The binder covered a patch of the FtsK gamma domain-containing protein from Paenibacillus made up of the target's N-terminal tail, the exposed faces of neighbouring helices and several loops. This surface offered aromatic side chains to pack against, charged groups to pair with and a stretch of open backbone.

Target sequence: MNEITQEYIDDSIKKANGIYDEIVGKAKSNGVIYVEWVMRTFSVNWYGASYVIERMEDEGLCGSWQKEGYRKMF

Starting design, a 73-residue minibinder: DEFEEVAVQKAVKNGKAYEIILDEFDDVINAFVYDVERREWRPVGIYNKSSMSEEEIEEALREVAEAAGLELV

All structures and binding effects described here were computed, not measured in a laboratory.

The binder met the target mainly through its β-strands, reaching Met1 and Asn2 in the target's tail, its helical Tyr8, Glu36, Trp46 and Tyr47, and its loop from Ser43 to Asn45. Each design below made a single substitution in the best binder so far, the incumbent, and was compared with it.

## Design 1: position 67

Leucine went in place of Ala67, a residue in the binder's first helix that only grazed the target's Met1. The modelled interface was essentially unchanged, and the starting design remained the incumbent. The longer side chain did settle against Met1, but extra contact with the very tip of the target's tail was apparently worth little.

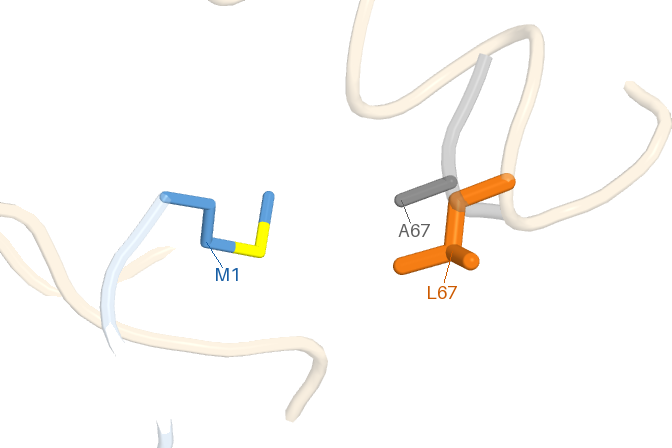
Leucine in place of Ala67 beside the target's Met1, with the old side chain in gray, the new one in orange and the target in blue. Here and below, any dashes link polar atoms that lie close in one sampled model; a bond that most other predictions lack is treated as absent in the text.

## Design 2: position 38

This design had methionine in place of Arg38, which sat in a binder loop and just brushed the target's Trp65. The modelled interface held level, so arginine stayed. Methionine made equally faint contact with Trp65, suggesting that the position was too peripheral for its charge to matter much.

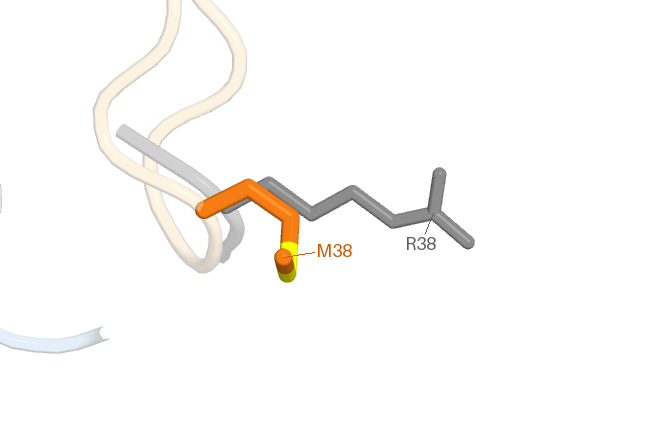
Methionine in place of Arg38, with no target residue near enough to be drawn.

## Design 3: position 46

On the binder's fourth strand, leucine stood in place of Ile46, which had lain against the target's Asn2 and shared a backbone-to-backbone hydrogen bond with it. The modelled interface neither improved nor deteriorated, and the substitution was dropped. Leucine preserved both interactions and also reached the target's Ile4 and Tyr8. The contacts did not explain why this broader packing brought no gain.

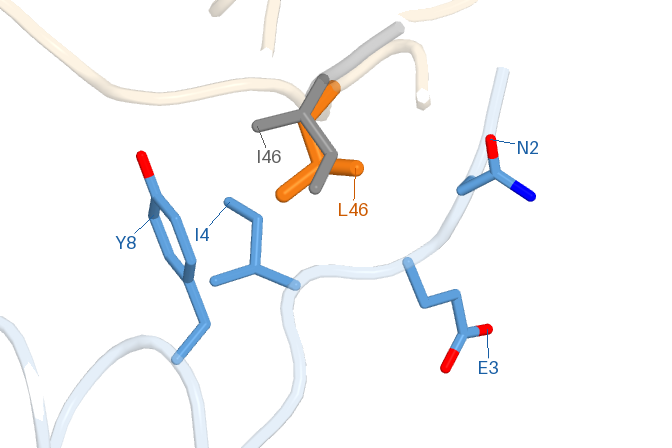
Leucine in place of Ile46, with the target's Asn2, Glu3, Ile4 and Tyr8.

## Design 4: position 1

Tyrosine was put in place of Asp1, the binder's first residue, which had made a backbone hydrogen bond to the target's Ser43. This left the modelled interface about where it was, and the incumbent stood. The bond disappeared and the tyrosine scarcely met Ser43, so this end of the binder probably contributed little.

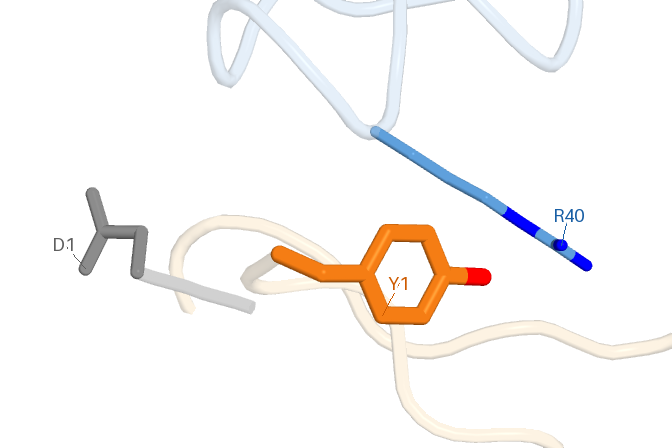
Tyrosine in place of Asp1 near the target's Arg40, with the old binder overlaid on the new pose.

## Design 5: position 46

Here proline went in place of Ile46, the strand residue that packed against the target's Asn2 and paired with its backbone. The modelled interface deteriorated, and isoleucine was retained. The variant could not be placed reliably on the target, so its contacts were unknown. Proline lacks an amide hydrogen and fits poorly within a β-strand, and it may have disrupted the backbone pairing that isoleucine and leucine both allowed.

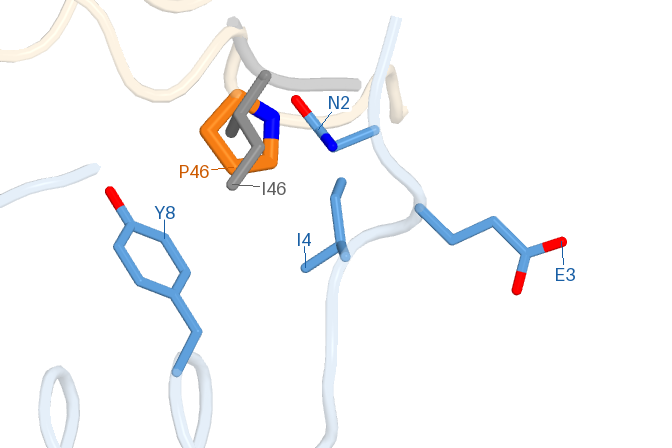
Proline in place of Ile46, overlaid on the earlier design's pose, with the target's Asn2, Glu3, Ile4 and Tyr8.

## Design 6: position 44

The substitution was asparagine in place of Val44, a fourth-strand residue that rested on the target's Met1. No real change in the modelled interface followed, and valine stayed. Asparagine kept only a glancing contact with Met1. Elsewhere, the binder's Val28 and Ile46 picked up the target's Tyr8 and Ile4 respectively, while the binder's Asn48 traded its hydrogen bond to the target's Asn2 for packing. These small shifts may have cancelled out.

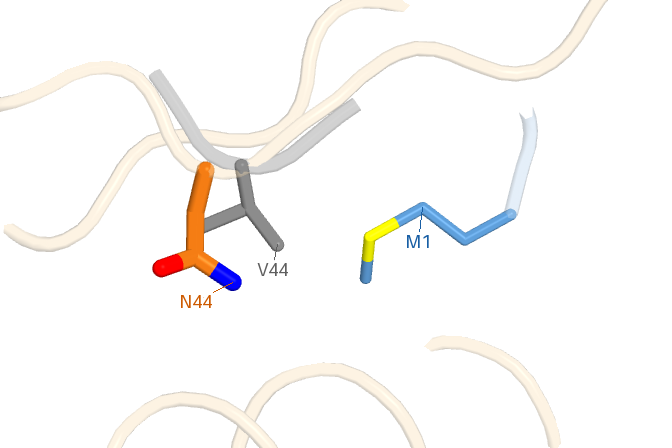
Asparagine in place of Val44, next to the target's Met1.

## Design 7: position 30

Aspartate went in place of Asn30, which had hydrogen-bonded to the target's Tyr8 from the binder's third strand. The modelled interface improved, and this design became the incumbent. Aspartate kept the hydrogen bond and also packed against Tyr8, as the binder's Val28 and Ile46 now did. A carboxylate is similar in size to an amide but is a stronger acceptor for a tyrosine hydroxyl, which may have helped seat the ring among its binder neighbours.

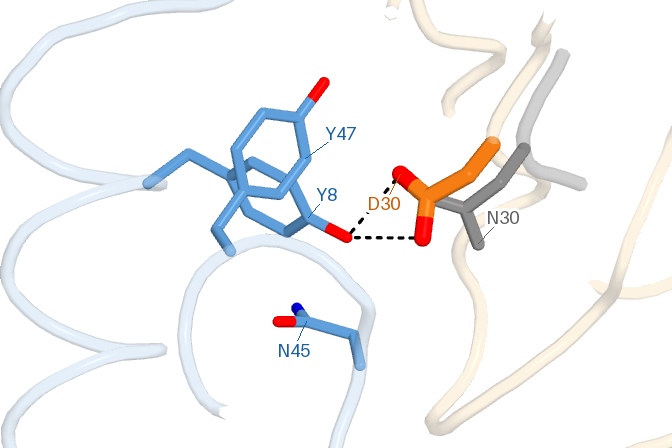
Aspartate in place of Asn30, with the target's Tyr8, Asn45 and Tyr47.

## Design 8: position 32

With Asp30 carried forward, leucine was tried in place of Phe32, a third-strand residue lying against the target's Trp46. The modelled interface stayed much the same, and phenylalanine was kept. Leucine also covered Trp46. The binder's Phe25 gained contact with the target's Met39 and Asn45, and the binder's Glu40 with the target's Trp65. A sizeable hydrophobic side chain seemed sufficient at position 32, aromatic or not.

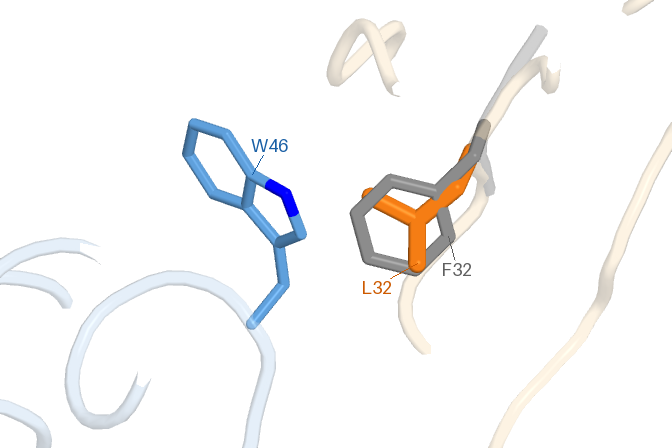
Leucine in place of Phe32, beside the target's Trp46.

## Design 9: position 30

This design carried phenylalanine in place of Asp30, which both hydrogen-bonded to the target's Tyr8 and packed against it. The modelled interface deteriorated sharply, so aspartate remained. No dependable arrangement of the complex emerged. Unlike asparagine and aspartate, phenylalanine has no polar group for the tyrosine hydroxyl, and its ring was probably too bulky for a site that suited those short side chains.

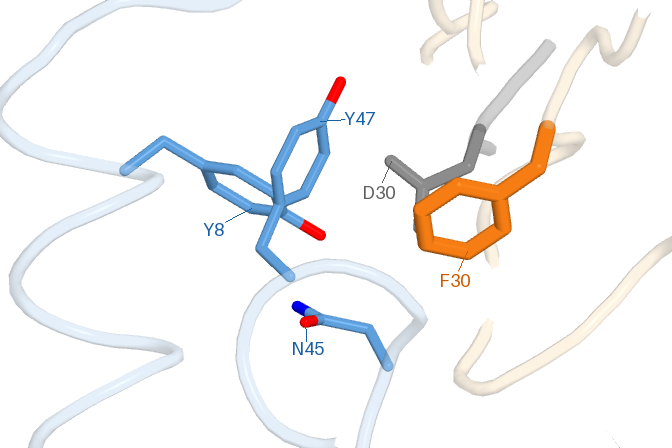
Phenylalanine in place of Asp30, with the target's Tyr8, Asn45 and Tyr47.

## Design 10: position 41

Tyrosine went in place of Trp41, a fourth-strand residue that in the incumbent leaned on the target's Trp46. The result was an improved modelled interface and a new incumbent, bearing Asp30 and Tyr41. Tyrosine held on to Trp46, added packing with the target's Val35 and Glu36, and hydrogen-bonded to Glu36. The binder's Phe25 also reached the target's Asn45. The smaller ring likely fitted better between the target's helices while presenting a hydroxyl to the glutamate.

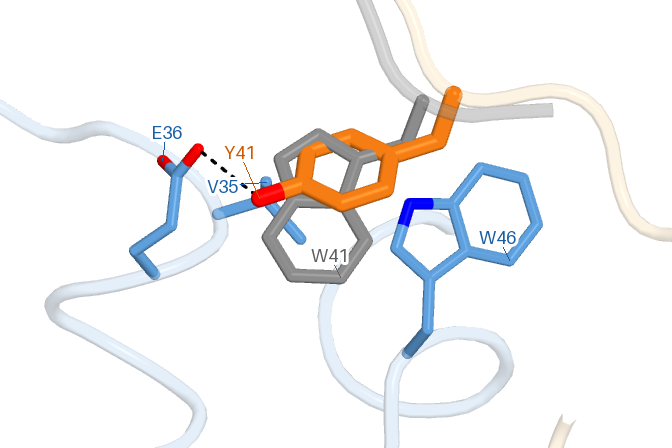
Tyrosine in place of Trp41, with the target's Val35, Glu36 and Trp46.

## Design 11: position 32

Serine was put in place of Phe32, whose ring lay on the target's Trp46. A large deterioration of the modelled interface followed, and the substitution was discarded. Serine made no lasting contact with the target, and the binder's Asp30 stopped packing against the target's Tyr8. New hydrogen bonds, from the binder's Tyr41 and Asn48 to the target's Trp46 and Asn2 respectively, did not compensate. Since leucine had been tolerated, the likely cause was the loss of hydrophobic bulk against the tryptophan.

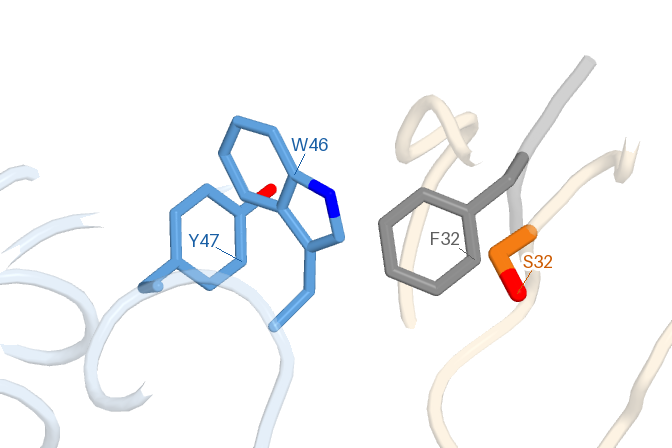
Serine in place of Phe32, with the target's Trp46 and Tyr47.

## Design 12: position 41

Histidine stood in place of Tyr41, which had packed against the target's Val35, Glu36 and Trp46 and hydrogen-bonded to the glutamate. The modelled interface deteriorated greatly, and tyrosine stayed. Histidine still touched Glu36 and Trp46 but lost both Val35 and the hydrogen bond. It was probably too short to reach as tyrosine did, and it offered less hydrophobic surface than either tyrosine or tryptophan.

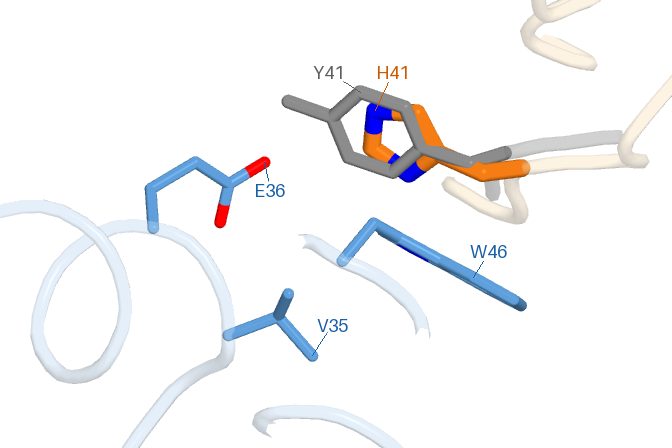
Histidine in place of Tyr41, with the target's Val35, Glu36 and Trp46.

## Design 13: position 25

On the binder's second strand, threonine went in place of Phe25, which had covered the target's loop at Ser43, Val44 and Asn45. The modelled interface deteriorated, leaving the incumbent as it was. Threonine only skimmed the target's Tyr8 and Asn45, while the binder's Phe3 exchanged contact with the target's Met39 for Ser43 and Val44. A short, partly polar side chain apparently could not fill the space against this loop.

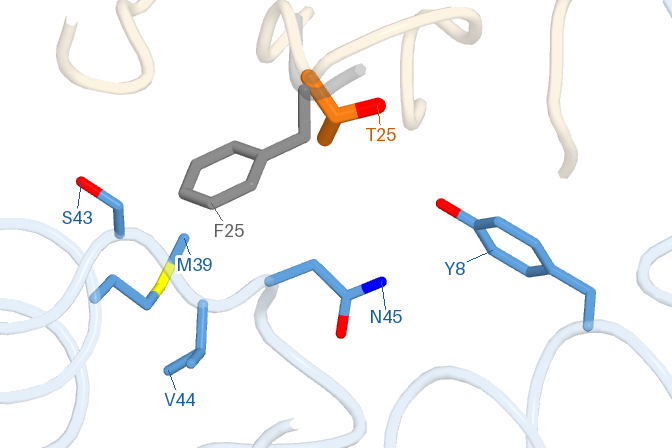
Threonine in place of Phe25, with the target's Tyr8, Met39, Ser43, Val44 and Asn45.

## Design 14: position 25

Leucine went in place of Phe25, the same ring that lay along the target's Ser43, Val44 and Asn45. The modelled interface improved greatly, and Leu25 joined Asp30 and Tyr41 in the incumbent. Leucine touched the same loop residues, and the only addition was packing between the binder's Glu63 and the target's Met1, so the contacts alone did not account for so large a gain. Leucine may have matched the loop's shape better than a flat ring did, while supplying the hydrophobic reach that threonine lacked.

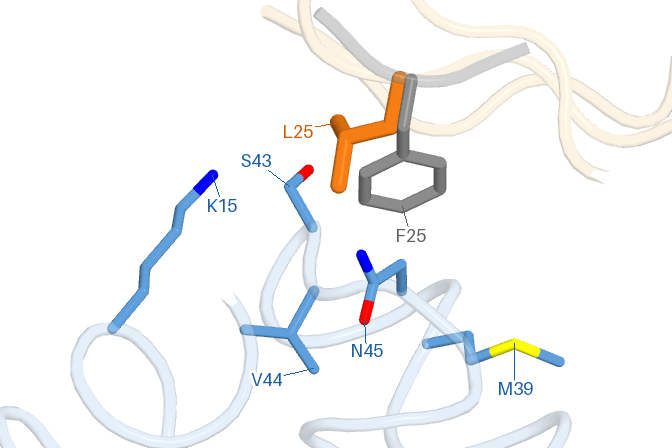
Leucine in place of Phe25, with the target's Lys15, Met39, Ser43, Val44 and Asn45.

## Design 15: position 43

This design had valine in place of Pro43, a fourth-strand residue nestled against the target's Trp46 and Tyr47. The modelled interface deteriorated severely, and proline was kept. Valine met the same aromatic residues, but contacts shifted elsewhere. The binder's Leu25 and Asp30 lost their packing with the target's Asn45 and Tyr8 respectively, and the binder's Arg39 lost its hydrogen bond to the backbone of the target's Lys67. Meanwhile the binder's Asp1 and Phe3 gained contacts along the target's Ser43 to Asn45 loop. Proline's compact, rigid ring may have set how the whole sheet sat on the target.

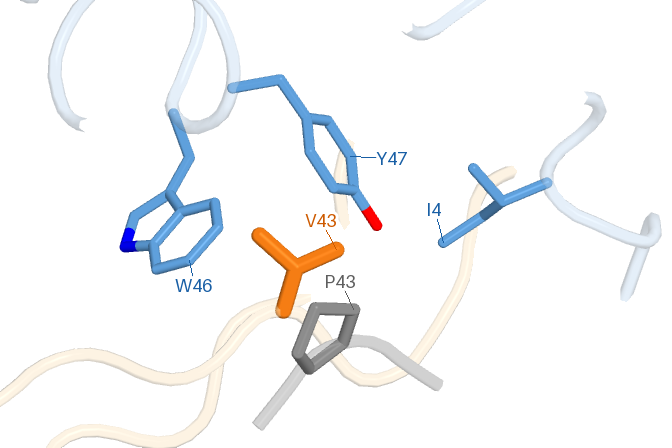
Valine in place of Pro43, with the target's Ile4, Trp46 and Tyr47.

## Design 16: position 46

Valine was put in place of Ile46, which by now packed against the target's Asn2 and Tyr8 as well as pairing with the Asn2 backbone. The modelled interface held steady, and the incumbent stood. Valine reproduced all these interactions. Taken with leucine and proline, this suggested that backbone pairing mattered more here than the exact aliphatic side chain.

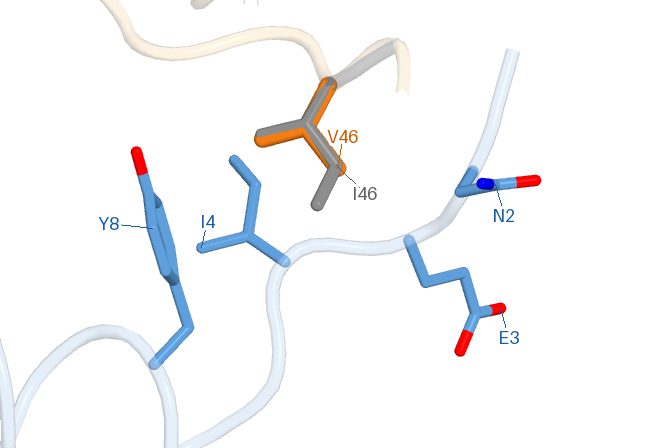
Valine in place of Ile46, with the target's Asn2, Glu3, Ile4 and Tyr8.

## The resulting binder

Design 14 was the best overall, with a modelled interface far better than that of the starting design and a confidently predicted pose. It carried leucine in place of Phe25, aspartate in place of Asn30 and tyrosine in place of Trp41.

Its sequence: DEFEEVAVQKAVKNGKAYEIILDELDDVIDAFVYDVERREYRPVGIYNKSSMSEEEIEEALREVAEAAGLELV

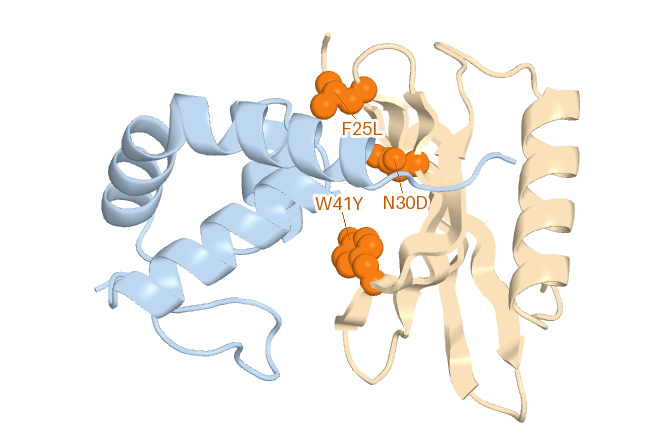
The whole final complex, with the target in pale blue, the binder in pale orange and the side chains that differ from the start as orange spheres.

## What the target wanted from a binder

The predictions favored a sheet fitted closely around the target's Tyr8, its Trp46 and its Ser43 to Asn45 loop. At binder position 25 they preferred a medium-sized aliphatic side chain, leucine, to an aromatic ring. Position 30 called for a short hydrogen-bond acceptor facing the target's Tyr8, with aspartate the best tried. Around the target's Trp46, they favored a bulky hydrophobic residue at binder position 32, either phenylalanine or leucine, along with proline at 43 and a tyrosine at 41 that could also hydrogen-bond to the target's Glu36. Binder position 46 accepted isoleucine, leucine or valine, all of which kept the backbone pairing with the target's Asn2.

The predictions argued against small polar residues at binder positions 25 and 32, a large nonpolar ring at 30, histidine at 41, valine at 43 and proline at 46. The substitutions tried at binder positions 1, 38, 44 and 67 made little difference. Added contact alone did not reliably improve predicted binding, and the gains came from side chains of equal or smaller size that appeared to suit their target partners better.